Editing a nanobody against a nitrite reductase small subunit

The target was the small subunit of nitrite reductase (NADH) from Actinomycetes, possibly a single domain of it.

Target sequence: MTLLHDICVWTNACAYDHLLPGRGVGVLLDDGSQAALFRLDDGSLYAVGNVDPFSGAAVMSRGIVGDRAGRVTVQSPILKQAFSLEDGSCLDDPAVSVPVYAVRVTADGLVQVGRDFQERIA

Starting nanobody, numbered sequentially along the chain: QVQLVESGGGLVQAGGSLRLSCTASGYGFDIIAMAWYRQAPGKERELVAAITSIEYRMYADSVKGRFTISRDNTKNTVSLQMDSLKPEDTAVYYCNAAAIDLETGDLYEFWGQGTQVTVSS

Here is the predicted structure of the unmutated complex.
Amino acid sequence: MTLLHDICVWTNACAYDHLLPGRGVGVLLDDGSQAALFRLDDGSLYAVGNVDPFSGAAVMSRGIVGDRAGRVTVQSPILKQAFSLEDGSCLDDPAVSVPVYAVRVTADGLVQVGRDFQERIA
Amino acid sequence: QVQLVESGGGLVQAGGSLRLSCTASGYGFDIIAMAWYRQAPGKERELVAAITSIEYRMYADSVKGRFTISRDNTKNTVSLQMDSLKPEDTAVYYCNAAAIDLETGDLYEFWGQGTQVTVSS
């Protein structure tokens, strides 16, 4: 683990009041990757990778938010695999996961999605 | 719009084989998954097999080892090879596609009109 993993690169997503509970939005990050940002019924926010690893399509923001055994999840809209919004693990295949991103709300009510800064080492 | 045209259904004796084919046509969409569903009289429609654009395959337990799904990306054609057919495989088989609208990014689902498969004992 390096010090660079403690640095987030923040991307503006949208106003908090514009997020619909139980719905996701896609967010294009600074490195070209896509996050799926969700607001749950209790107002909590989560962001995971938008690419469905089973289809290769950037569709997770269109997935169904729910829970399985008390864990908050999003279910892919393609083949219905469920992923933990907390840690990105696939509940249906433990060898598969999606990335998880940090989320914060600014004092002005703007939602930001953060990815860890990573230096590319060839 | 995406149109799905199925072919290959028919009547076959138990233990026999059939090959279903479905071709997706249209423009403005990226087809990311195709599937076969089936519905027998008095039963709910159920997934039989699916294949994604990155070659992930999924089968219902009742058909594993007997059915094989394959895809030709250049033609947007999916095929279902059905071997060792049983009377309980009798159903209307529907082609299904999940597609992304290239202009809006919206996800859509499209269905064929269905093809009858009848397996006699």

All structures and binding effects described here were inferred by computation, not observed in experiments.

The first mutant combined S53→N, Y56→Q and I100→Y, and computed binding fell sharply from that of the starting design, the current lead. No reliable pose emerged. Binder Y56 had packed against target F54 and L79, while binder S53 and I100 had only grazed the target. Trading that aromatic ring for a polar amide was a plausible cause, but the edits could not be separated.

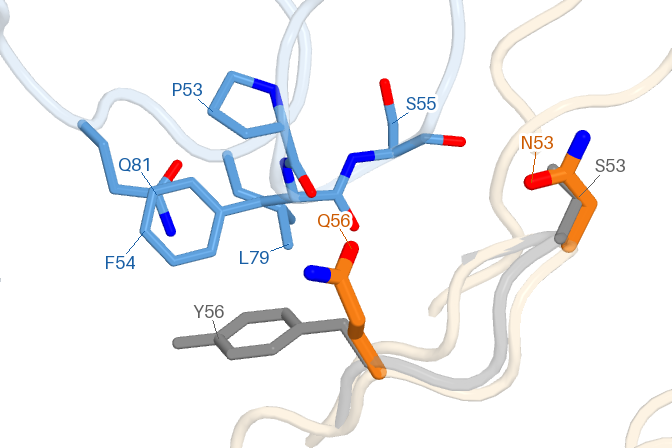
Y56→Q and S53→N overlaid on the lead's pose near target F54, S55 and L79, with old side chains gray, new ones orange and target residues blue. These views use one predicted model apiece and draw its polar contacts as dashes; the text goes by what most predictions agree on, which may be fewer bonds.

I54→G also sent computed binding far down. This CDR2 isoleucine had rested on target F54 and S55, and the mutant could not be placed with confidence. Glycine removes the hydrophobic side chain and loosens the backbone, either of which could have mattered.

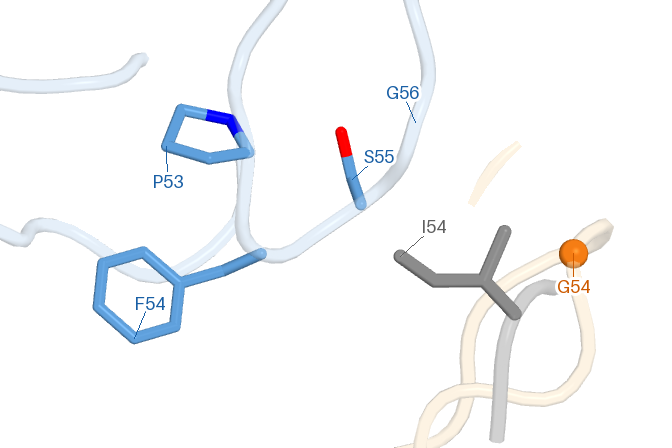
I54→G beside target P53, F54, S55 and G56.

With D106→I in CDR3, computed binding dropped steeply. The aspartate had formed a salt bridge with target R62, which isoleucine cannot do. Losing that charge pairing may explain why no dependable pose was found.

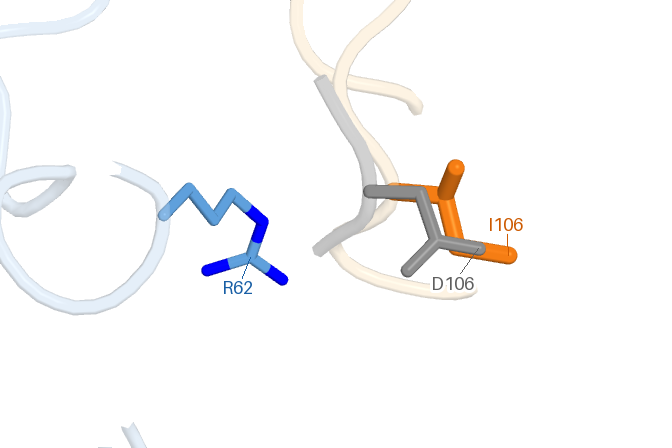
D106→I overlaid on the lead's pose near target R62.

L107→D brought a large fall in computed binding. Binder L107 had packed on target P77 and I78, whereas the mutant had no convincing placement. A carboxylate probably suited this nonpolar patch poorly, since it would have to shed water without gaining a partner.

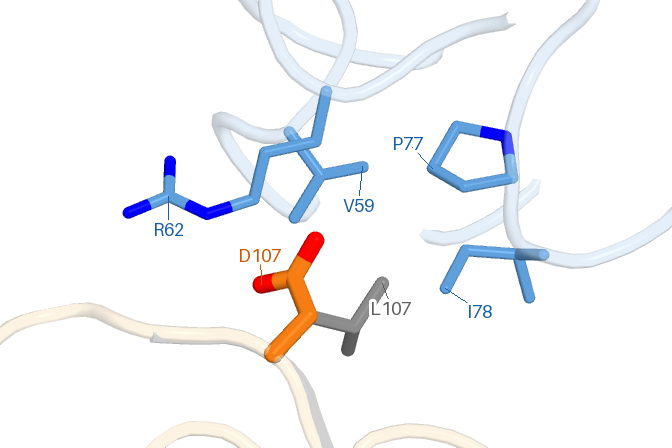
L107→D overlaid on the lead's pose near target V59, R62, P77 and I78.

G105→H raised computed binding, and this mutant became the current lead. Both residues hydrogen-bonded to target R62 through their backbone, so the contacts did not explain the gain. Histidine may have steadied CDR3 by being less flexible than glycine.

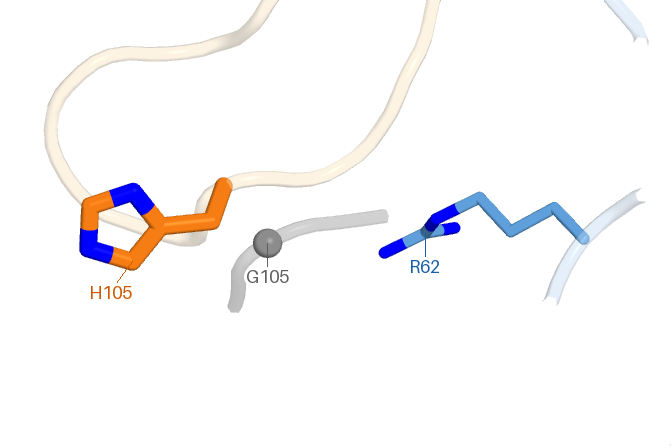
G105→H next to target R62.

After A33→G in CDR1, computed binding went down heavily and the pose became uncertain. The alanine had made only marginal contact with target I78. Its methyl group may therefore have mattered more for holding the binder's shape than for touching the target.

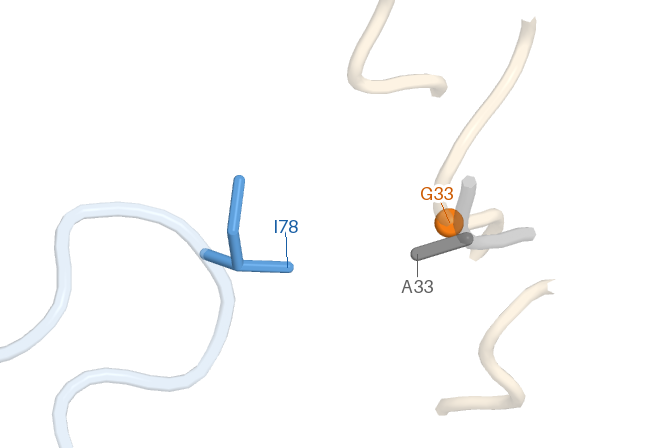
A33→G near target I78.

I32→H left computed binding essentially unchanged, and the current lead was retained. Binder I32 had packed on target A57 and I78, while histidine kept only the A57 contact. Packing on I78 from this position thus seemed dispensable, at least with a ring in its place.

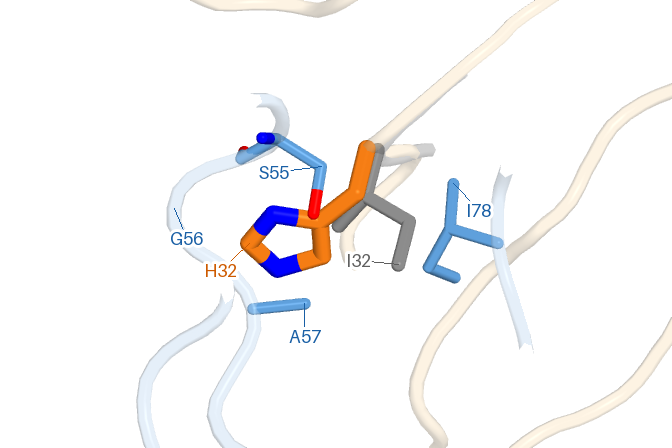
I32→H among target S55, G56, A57 and I78.

Computed binding plunged with Y56→G. The binder's tyrosine had lain against target F54 and L79, and without it there was no credible pose. This single edit suggested that the broad ring was an important cover for those hydrophobic residues, though added loop flexibility could also have contributed.

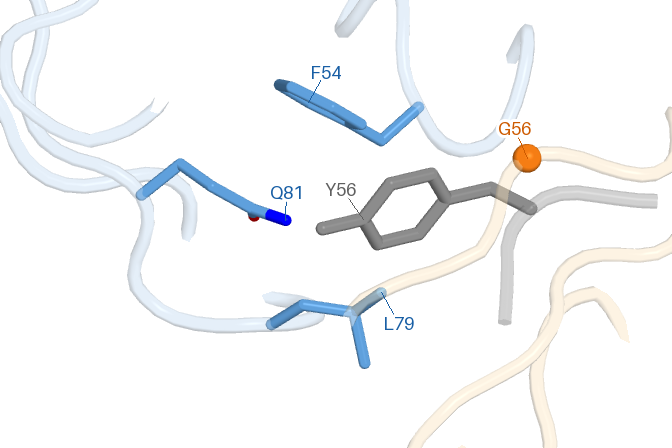
Y56→G near target F54, L79 and Q81.

The mutant carrying D30→N, M58→K and H105→G showed much lower computed binding and no trustworthy pose. Binder D30 had lacked a steady contact, M58 had packed on target L79, and H105 had bonded to target R62 through its backbone. The return to glycine undid an earlier gain, but the starting design had held a pose with it. A charged lysine beside L79 was a reasonable suspect, although it was never tried alone.

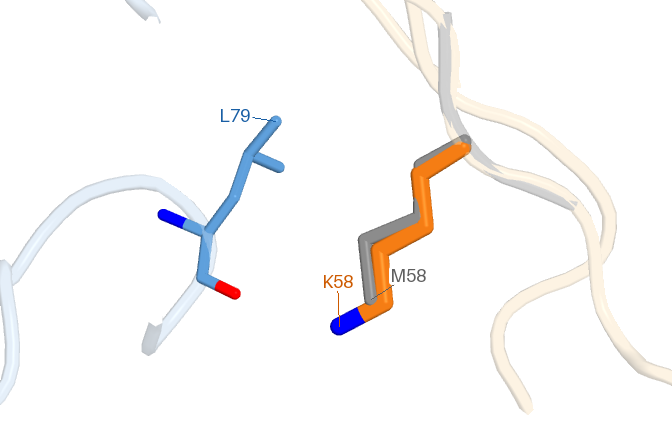
M58→K overlaid on the lead's pose near target L79.

A33→Y, T52→L and H105→W together drove computed binding far down, leaving the placement unresolved. Binder T52 had hydrogen-bonded to the backbone of target F54 and packed on F54, S55 and L79. Leucine has no hydroxyl for such a bond. The large rings replacing binder A33, near target I78, and H105, near target R62, might also have caused crowding, so no one edit could be blamed.

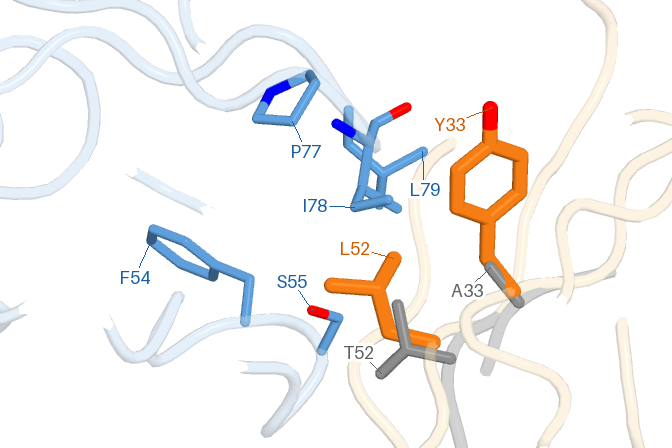
T52→L and A33→Y overlaid on the lead's pose near target F54, S55, I78 and L79.

S53→R lowered computed binding. In the current lead, binder S53 hydrogen-bonded to the backbone of target S55. Arginine kept that bond and added one to the backbone of target G56, but binder I54 lost its packing on G56. The extra bond apparently did not repay the cost of fitting a long, charged side chain against this loop.

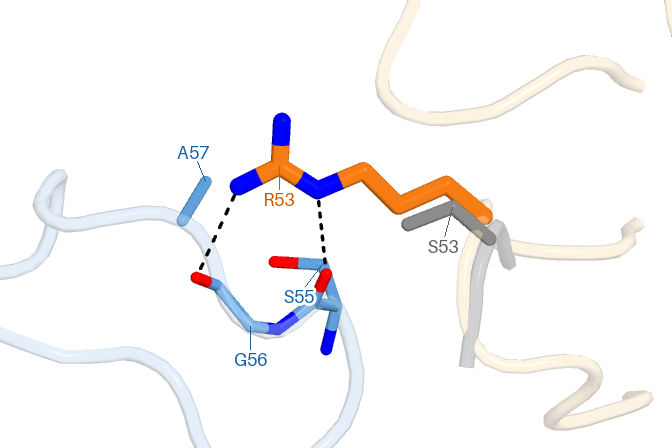
S53→R beside target S55, G56 and A57.

Computed binding went up with E103→L, which was carried forward alongside H105 in the current lead. Neither residue at this CDR3 position touched the target steadily. Elsewhere, binder L107 gained packing on target R62, and binder S53 lost its bond to the backbone of target S55. The benefit was probably indirect, perhaps a shift in how CDR3 sat.

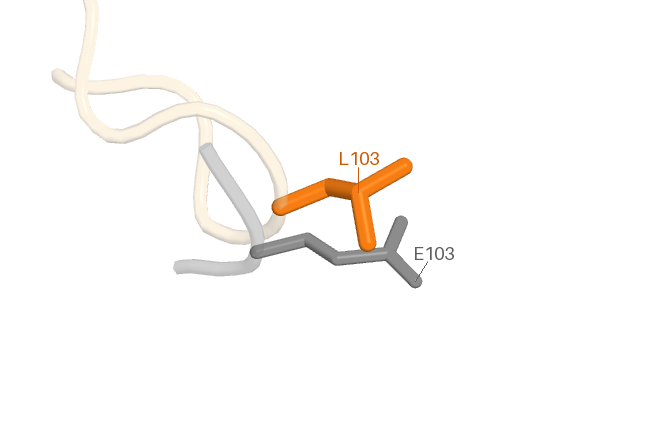
E103→L, with no target residue close enough to be drawn.

Combining I32→V, T52→D and Y56→F cut computed binding severely, and no firm pose remained. Valine and phenylalanine were conservative replacements for the binder residues packing on target A57 and I78 and on target F54 and L79, respectively. Aspartate put a charge where threonine had met the target's F54 backbone and L79. That looked like the harshest change, but the mutant did not isolate it.

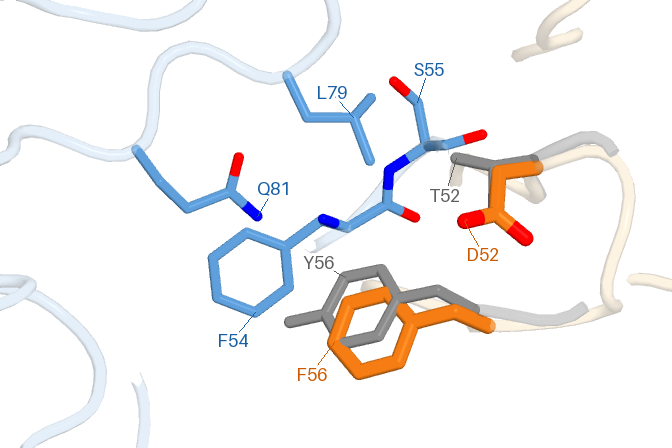
T52→D and Y56→F overlaid on the lead's pose near target F54, S55, L79 and Q81.

T52→N on its own produced a large drop in computed binding, again without a reliable pose. Asparagine can form hydrogen bonds, so polarity alone was evidently not enough. Threonine's compact, branched shape probably let it bond to the target's F54 backbone while packing on F54, S55 and L79. That reading also fitted the mutants containing leucine or aspartate here.

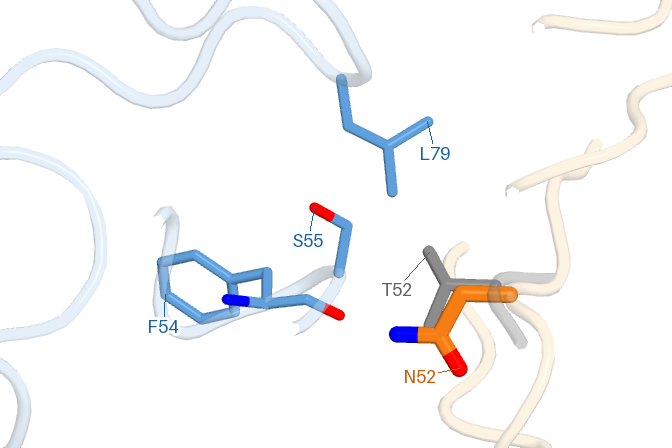
T52→N overlaid on the lead's pose near target F54, S55 and L79.

The CDR3 edits A98→I, I100→M and Y108→G increased computed binding, and all three entered the current lead. Binder I98 packed on target I78, which alanine had merely brushed. M100 lightly touched target V59 and R62, where isoleucine had grazed A57 and V59, and position 108 made no steady contact before or after. Binder L107 also gained packing on target V59. Fuller hydrophobic coverage was a likely explanation, though no individual edit could take the credit.

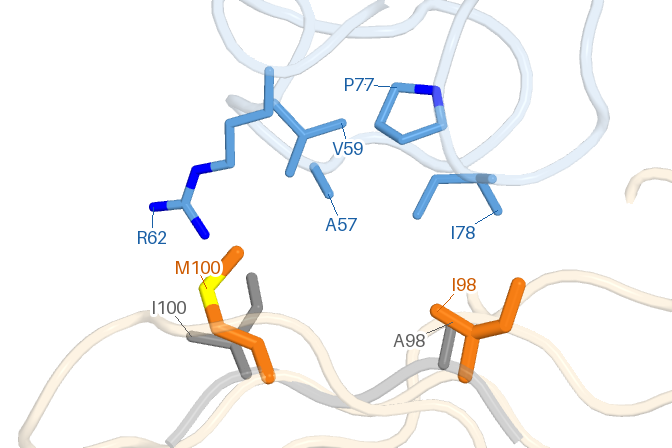
A98→I and I100→M near target A57, V59, R62, P77 and I78.

With I32→N, D106→E and L107→Y, computed binding went down sharply and the pose was in doubt. Binder I32 had packed on target A57 and I78, and L107 on target V59, P77 and I78. D106 by then made only slight contact with target R62, and glutamate preserved its charge. The polar asparagine or the bulkier tyrosine seemed likelier to have upset the fit, but this remained an inference.

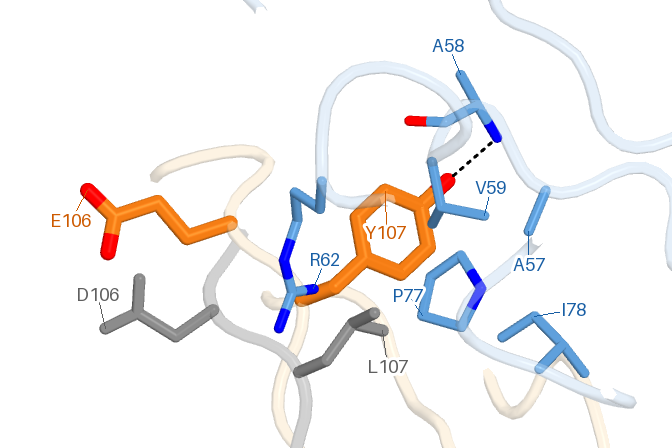
L107→Y and D106→E near target V59, R62, P77 and I78.

A50→L reduced computed binding by a wide margin. Both alanine and leucine at this CDR2 position packed on target L79, so no lost contact accounted for the drop. The larger side chain may have crowded a space that alanine already filled.

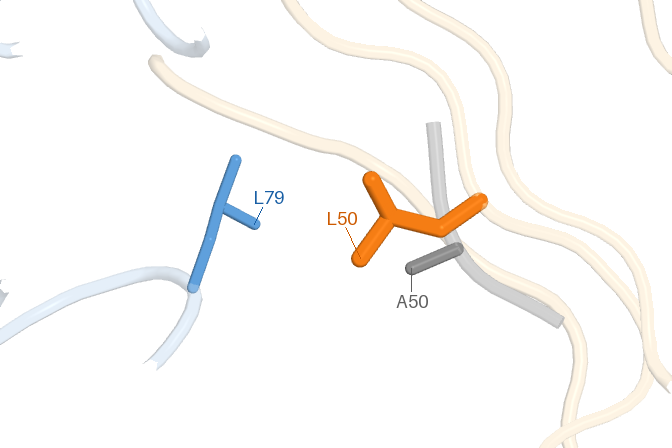
A50→L against target L79.

The best design overall carried A98→I, I100→M, E103→L, G105→H and Y108→G, all in CDR3. Its computed binding was far above that of the starting nanobody, and its interface was predicted with moderate confidence.

Final sequence: QVQLVESGGGLVQAGGSLRLSCTASGYGFDIIAMAWYRQAPGKERELVAAITSIEYRMYADSVKGRFTISRDNTKNTVSLQMDSLKPEDTAVYYCNAIAMDLLTHDLGEFWGQGTQVTVSS

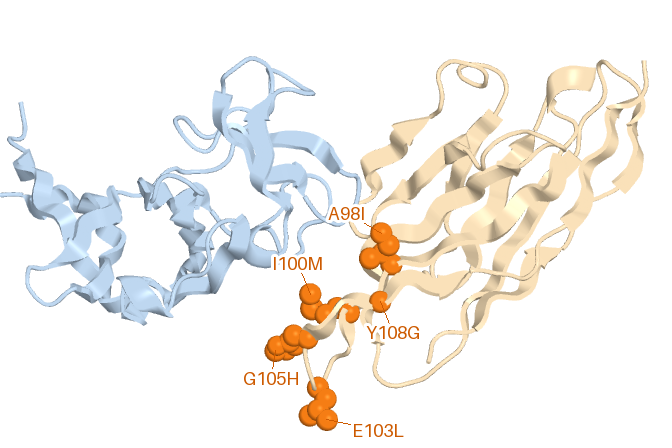
The whole final complex, with the target pale blue, the binder pale orange and side chains that differ from the start shown as orange spheres.

The predictions favored close, mostly nonpolar packing on the target's loops around F54 and I78, supported by hydrogen bonds involving the backbone. In the binder's CDR2, they favored threonine at 52 for the target's F54 backbone, a small serine at 53, and hydrophobic bulk from I54 and Y56 over target F54. Target L79 was covered by binder A50, T52, Y56 and M58, with position 50 best kept small. In CDR3, the favored arrangement had leucine at 107 on target V59, P77 and I78, isoleucine at 98 on I78, and histidine at 105 with its backbone bonded to target R62. Aspartate at 106 was preferred to isoleucine while it paired with R62, although that contact later faded. Leucine at 103 helped without a steady contact, and position 32 accepted either isoleucine or histidine.

The predictions argued against glycine at binder positions 33, 54 and 56, extra bulk at 50, arginine at 53, a negative charge at 107, and every replacement tried for T52, of which only asparagine was tested alone.